# Mutating a nanobody against SRP19

The target is the signal recognition particle 19 kDa protein (SRP19) from Vulcanisaeta.

Target sequence: MDRRDYWIIWTVYFDSSKSRGFGRKVPSNVAIKSPTIDELVKAISNLGLEFEVYGDKKHPGNWFEGPYGYVAVKKESAIRRFGSINKRRLLMLIARELVRIRQSTAQARSS

Starting nanobody, numbered sequentially: QVQLQESGGGLVQPGGSLRLSCAASGTGADLRYAGWYRQAPGKERELVASIFRDGSANYAESVEGRFTISRDNVKNTLYLQMNSLKPEDTAMYYCRDGYTHSWGQGTQVTVSS

A model of the two together, with the target as the first chain:
């Protein structure tokens, strides 16, 4: 993997139970509690991006709280899909998709 | 390690159907996120369809409505039902486990009169 070609997106970036000092990178009001790697992969896949999954990796700022994971998103695929985009904007798109997935999962369980 | 074994490829006429299978075995072979890719001669390998453990799926535009990905979680087996096949679907088809980054050896699909 050429790291220059990828954005590294950790699950903790979207975790409403963590402060920014512990790795959250989106506002808490668009985060979800304890996002899983499976949810992150689904969000990124639903956005139509090319990516690689690293599900058993630990984030440096929170390595002792169990396995986290990251997705390496190919920058070119994000640019092709969304035009002019940076990592910060991509994180907001992922966050919103994670909220939708969490809501959809809760609805399926209560049906 | 994870082993992936594709089967079900072959020669078929345009408009025909094939069903591909991918059996996963070995440590860590649970297909949490998995898919089918294809590579035609002279082209890059491309994602055809992907599926999550809960059965939800995503498709390439070129195959949507014609191909259906599915899975059997008890057998750890991934399927690709390919209907309304066209000559441009001719390729080597590969199964992939996205979490282990494992690939199968491929199965050839050839669509020709």
């Amino acid at each position: 993997m050429d790291r220059r070609d990828y954005w590294i997106i950790w699950t903790v970036y979207f975790d409403s139970s963590k402060s920014r000092g512990f790795g959250r990178k989106v506002p808490s009001n668009v985060a979800i509690k304890s996002p899983t790697i499976d949810e992150l992969v689904k969000a990124i896949s639903n956005l139509g991006l090319e990516f690689e999954v690293y599900g058993d990796k630990k984030h440096p700022g929170n390595w002792f709280e169990g396995p986290y994971g990251y997705v390496a998103v190919k920058k070119e695929s994000a640019i092709r899909r969304f035009g002019s985009i940076n990592k910060r904007r991509l994180l907001m798109l992922i966050a919103r998709e994670l909220v939708r997935i969490r809501q959809s999962t809760a609805q399926a369980r209560s049906s | 390690q994870v082993q992936l074994q594709e089967s079900g490829g072959g020669l078929v006429q345009p408009g025909g159907s094939l069903r591909l299978s991918c059996a996963a075995s070995g440590t860590g072979a649970d297909l949490r996120y998995a898919g089918w890719y294809r590579q035609a001669p002279g082209k890059e390998r491309e994602l055809v369809a992907s599926i999550f453990r809960d059965g939800s799926a995503n498709y390439a535009e070129s195959v949507e409505g014609r191909f259906t990905i599915s899975r059997d979680n008890v057998k750890n087996t991934l399927y690709l039902q390919m209907n309304s096949l066209k000559p441009e679907d001719t390729a080597m088809y590969y199964c992939r486990d996205g979490y282990t980054h494992s690939w199968g050896q491929g199965t050839q699909v050839t669509v020709s009169s």

All structures and outcomes here are computed rather than measured, so real binding may differ.

## Y99->D

Problem: Binder Y99, in CDR3, rests against target I37 and V53 and hydrogen-bonds to D38. Can aspartate replace it?

Solution: The mutation is predicted to be very harmful, leaving no reliable binding pose. Aspartate probably sacrifices hydrophobic contact while repelling target D38. The starting sequence remains the working design.

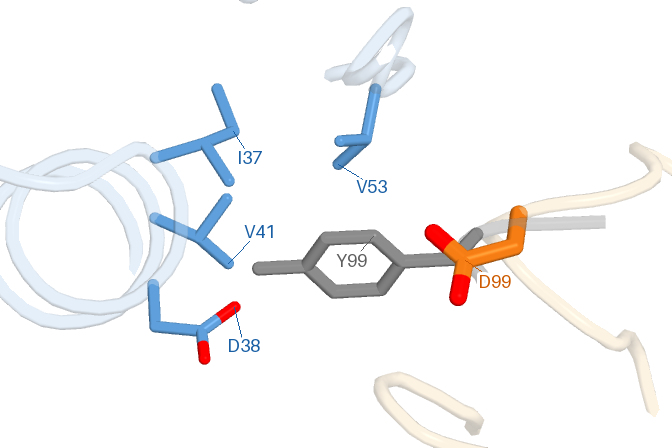
Y99->D, with the old side chain gray, the new one orange and target I37, D38, V41 and V53 blue. Dashes in these pictures mark polar contacts in a single prediction; only those that persist from model to model count as bonds in the text.

## F52->D + H101->I

Problem: Binder F52 (CDR2) covers target V41, K42 and S45. Binder H101 (CDR3) touches target Y54 and hydrogen-bonds to the V53 backbone. What if both change?

Solution: This candidate is predicted to be very harmful and cannot be placed confidently. Lost aromatic packing, the lost hydrogen bond or both could be responsible.

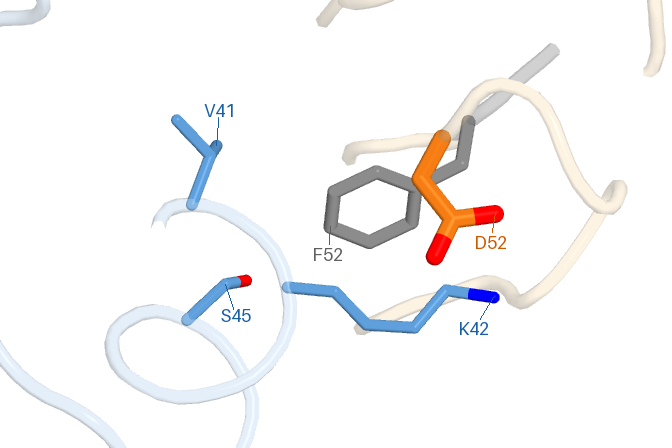
F52->D, overlaid on the earlier pose, with target V41, K42 and S45.

## Y33->I + G98->W

Problem: Binder Y33 (CDR1) lies against target V41 and F51, while binder G98 (CDR3) grazes target V53. How do isoleucine and tryptophan fare?

Solution: Together they are predicted to be very harmful. W98 reaches target V41, F51 and V53, but the nanobody shifts, and target D38 meets I33 and loses its salt bridge to binder R32. The new pair may fit poorly in this space.

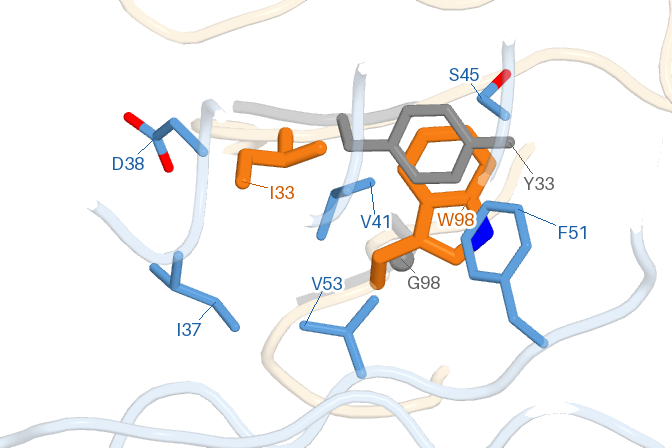
Y33->I + G98->W near target D38, V41, F51 and V53.

## Y33->A + G98->M

Problem: Again, binder Y33 contacts target V41 and F51, and binder G98 lightly touches target V53. What about alanine and methionine?

Solution: This pair is predicted to be helpful and enters the working design. Both residues touch target F51, and M98 makes a backbone-to-backbone hydrogen bond with target V53. Framework Y37 and L47 gain contact with target E50, although binder N58 loses hydrogen bonds. Alanine may make room for flexible methionine beside the target strand.

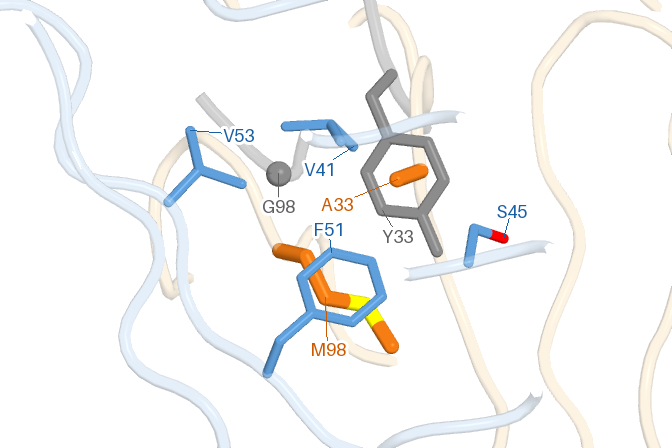
Y33->A + G98->M with target V41, S45, F51 and V53.

## F52->V

Problem: Binder F52 now leans on V41 and K42 of the target helix. What does a smaller hydrophobic residue do?

Solution: Valine is predicted to be helpful and is kept. It only brushes target V41 and S45, and binder R53 loses a salt bridge to target D38, so the contacts do not explain the gain.

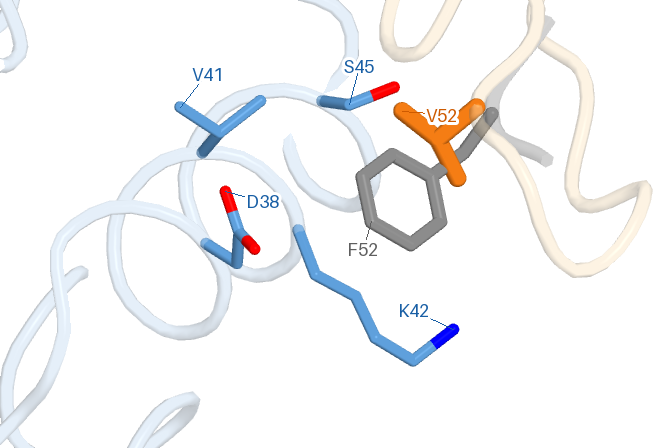
F52->V beside target D38, V41, K42 and S45.

## S50->D + S56->P

Problem: In CDR2, S50 skims target S45 and S56 hydrogen-bonds to target K42. What follows from replacing both serines?

Solution: The change is predicted to be very harmful. D50 makes only faint contacts, while P56 meets target S45 and N46. The nanobody moves, separating its D54 from target K42 and its Y37 from target E50. Charge near target L49 and F51 may be costly, as may proline's rigidity.

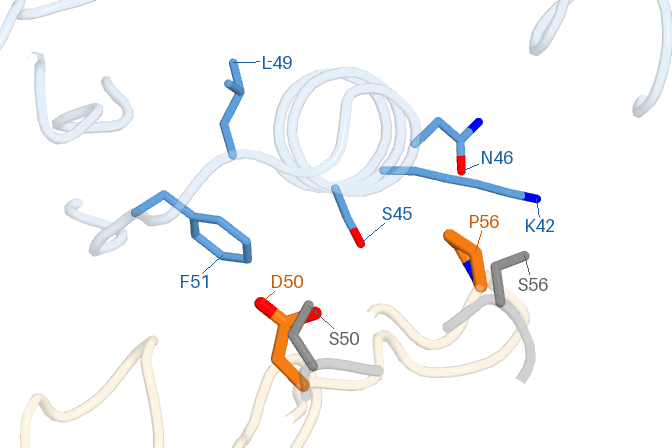
S50->D + S56->P with target K42, S45, N46, L49 and F51.

## S50->E + Y99->E

Problem: Binder S50 just reaches target S45. Binder Y99 touches target V41 and V53 and hydrogen-bonds to D38. Do glutamates suit these sites?

Solution: They are predicted to be very harmful, and no dependable pose emerges. Both would put charge near hydrophobic surface, and E99 may also repel target D38.

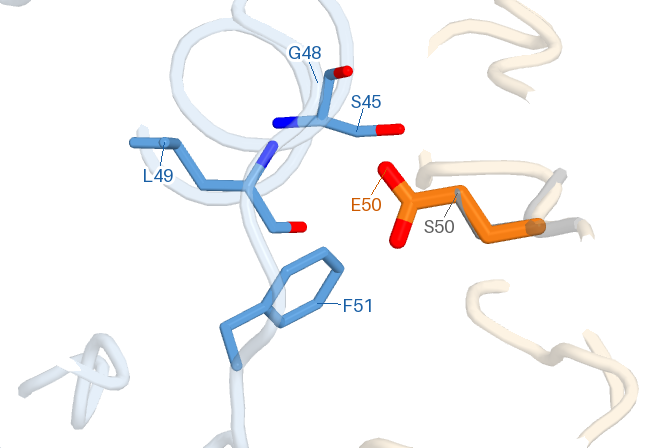
S50->E, superimposed on the earlier pose, with target S45, G48, L49 and F51.

## R32->K

Problem: Binder R32, in CDR1, now has only marginal contact with target D38. Does the choice of positive residue matter?

Solution: The swap is predicted to be harmless, with no clear benefit, and is not adopted. K32 forms a salt bridge with target D38, suggesting that either positive side chain can serve.

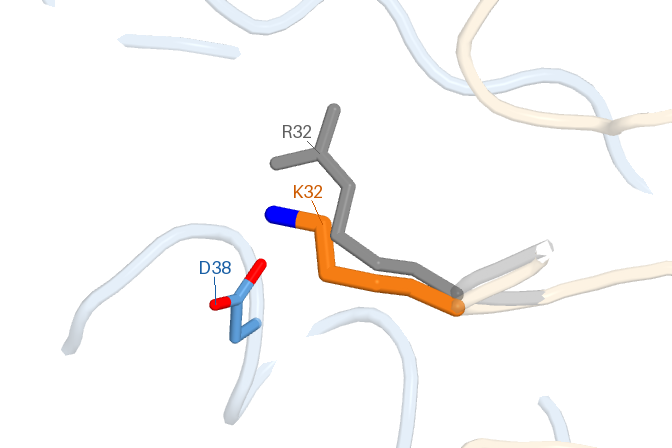
R32->K next to target D38.

## V52->T + M98->I

Problem: Binder V52 brushes target V41 and S45, while binder M98 contacts target F51 and the V53 backbone. How do threonine and isoleucine compare?

Solution: This combination is predicted to be very harmful. T52 touches the helix lightly. I98 rests on target V53 without the backbone hydrogen bond, and neither it nor A33 packs against target F51. Branching near the backbone may disturb strand pairing, though threonine could contribute.

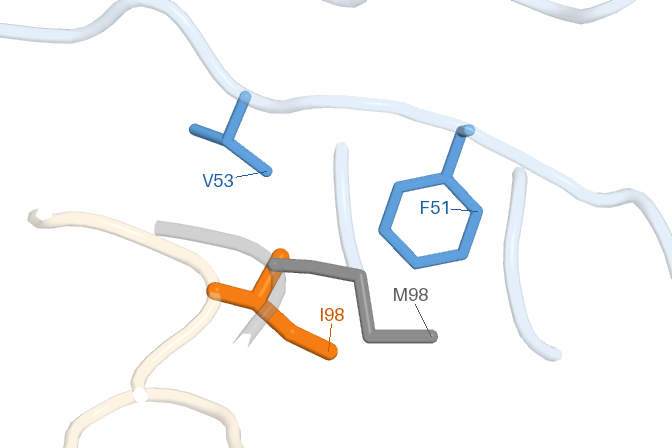
M98->I with target F51 and V53.

## N58->G + Y99->W

Problem: Binder N58 (CDR2) touches target G48 and hydrogen-bonds to the S45 backbone. Binder Y99 contacts target D38, V41 and V53. What happens when one shrinks and the other grows?

Solution: Predicted to be helpful, both mutations join the working design. G58 makes only light contacts, while W99 covers target I37, V41 and V53. Binder R32 regains its salt bridge to target D38, and binder S50 and V52 settle against target F51 and K42, respectively. The larger ring may fill the hydrophobic patch better, but its effect cannot be separated from glycine's.

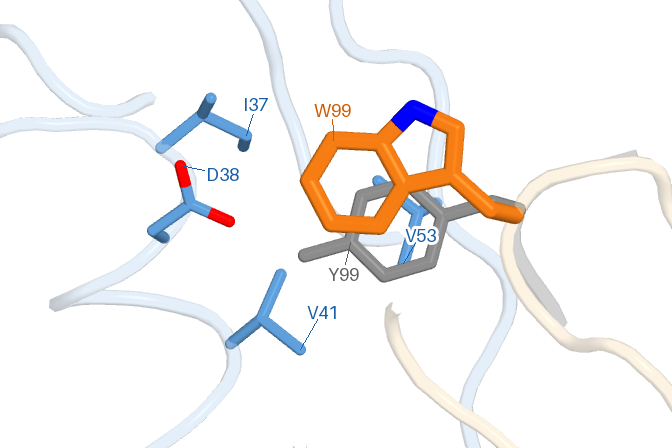
Y99->W among target I37, D38, V41 and V53.

## V52->L + M98->G

Problem: Binder V52 sits against target K42, and binder M98 engages target F51 and V53. What do leucine and glycine bring?

Solution: The pair is predicted to be very harmful, with no trustworthy pose. Glycine was tolerated alongside binder Y33, but with A33 it may leave a cavity over target F51. Leucine's share is unknown.

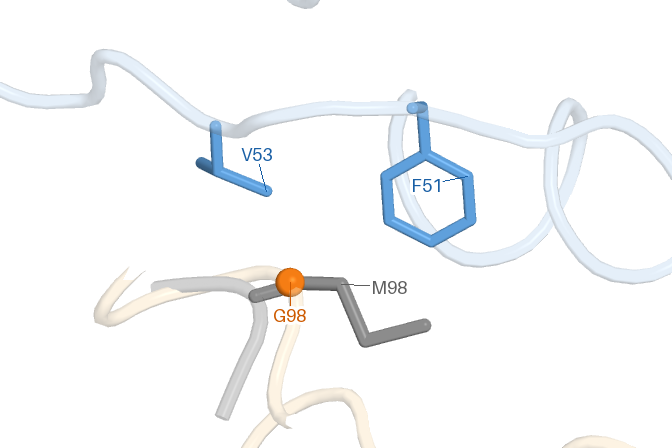
M98->G beside target F51 and V53.

## D54->G + Y59->L

Problem: In CDR2, D54 forms a salt bridge with target K42, and Y59 grazes target G48 and R81. What is the effect of replacing them?

Solution: Doing so is predicted to be very harmful. G54 scarcely reaches target K42, and L59 has no stable contact. Binder S50 loses its hold on target S45 and F51, and framework E64 its bridge to target R81. Lost charge pairing is a plausible cause.

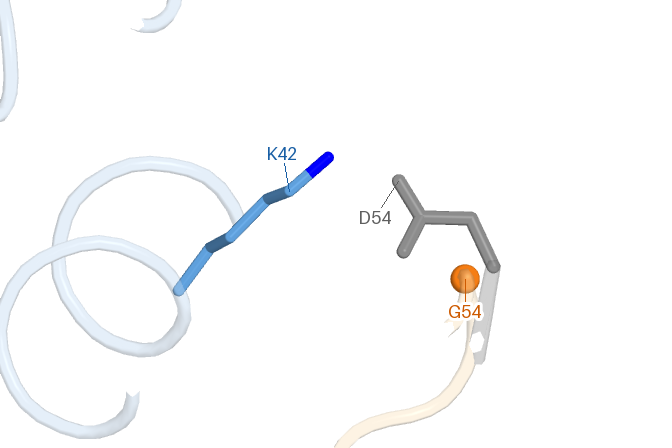
D54->G near target K42.

## A33->V + I51->R

Problem: Binder A33 touches target F51, and binder I51 (CDR2) skims target S45. How do larger residues fare?

Solution: These two are predicted to be very harmful. V33 contacts target V41 and F51, R51 finds no steady partner, and binder M98 loses its backbone bond to target V53. Valine may crowd methionine, or arginine may unsettle the nanobody's fold.

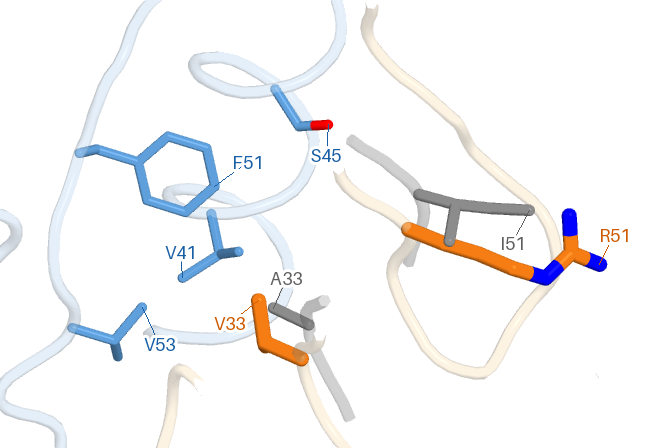
A33->V + I51->R with target V41, S45, F51 and V53.

## G58->F + Y59->H

Problem: Binder G58 lightly touches target S45, N46 and G48, as binder Y59 does target G48 and R81. What do new rings change?

Solution: The candidate is predicted to be harmless, but no better, and is set aside. F58 lies against target G48 and R81, H59 makes no lasting contact, and binder E64 loses its bridge to target R81. This tolerance hints that D54->G was the costlier half of D54->G + Y59->L, unless F58 compensates here.

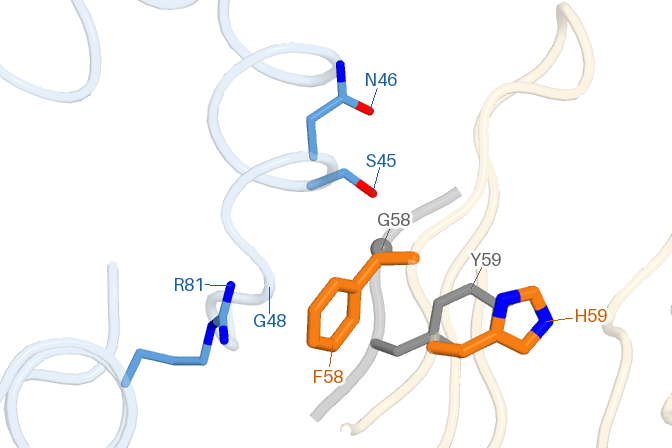
G58->F + Y59->H with target S45, N46, G48 and R81.

## R32->Y + S50->R

Problem: Binder R32 pairs with target D38. Binder S50 hydrogen-bonds to target S45 and touches F51. Can tyrosine and arginine stand in?

Solution: The mutations are predicted to be very harmful, leaving the pose uncertain. Tyrosine cannot form the salt bridge, and arginine may be too large for serine's place.

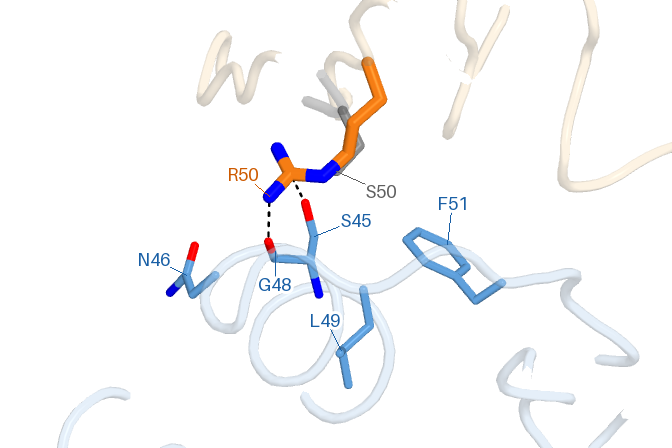
S50->R, overlaid on the earlier pose, near target S45, L49 and F51.

## R96->G

Problem: Binder R96, in CDR3, lies along target E52 and forms a salt bridge with it. What if the side chain goes?

Solution: Its removal is predicted to be harmless, though the working design keeps arginine. G96 has no steady contact, but binder H101 now touches target E52 and binder L47 gains a backbone hydrogen bond to target E50, perhaps offsetting the loss.

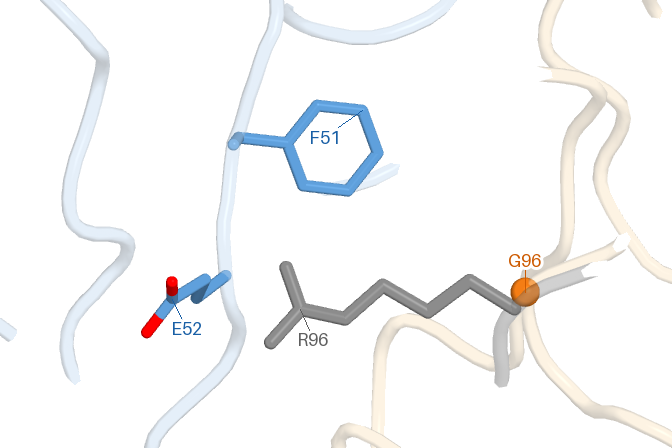
R96->G beside target F51 and E52.

## What the predictions favor

The best design carries Y33->A + F52->V + N58->G + G98->M + Y99->W and is predicted to be far better than the start, with a confidently modelled interface.

Final sequence: QVQLQESGGGLVQPGGSLRLSCAASGTGADLRAAGWYRQAPGKERELVASIVRDGSAGYAESVEGRFTISRDNVKNTLYLQMNSLKPEDTAMYYCRDMWTHSWGQGTQVTVSS

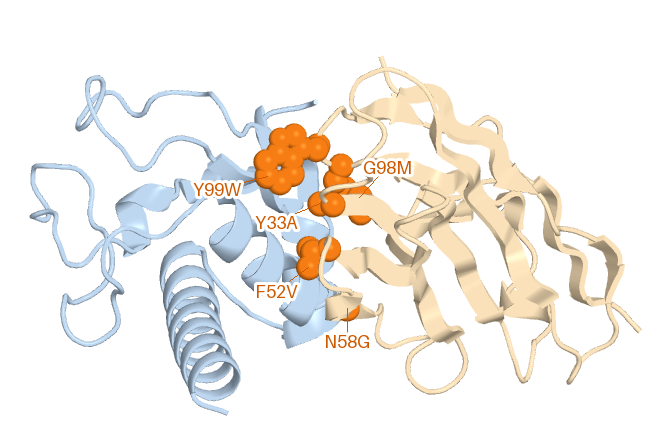
The final complex, with the target pale blue, the binder pale orange and the mutated side chains as orange spheres.

The predictions favor hydrophobic cover for target I37, V41, F51 and V53: a small residue at binder position 33, flexible methionine at 98 and a large aromatic at 99. Hydrogen bonds from binder M98 and H101 to the target V53 backbone accompany this packing.

Along the target helix, they favor a positive residue at binder position 32 for target D38, an acid at 54 for target K42, serine at 50 and valine over phenylalanine at 52. Binder positions 58 and 96 appear more forgiving.

They disfavor an acid at binder position 99. Charge at 50, branched residues at 33 and replacement of M98 also look risky, although each occurs only alongside another mutation.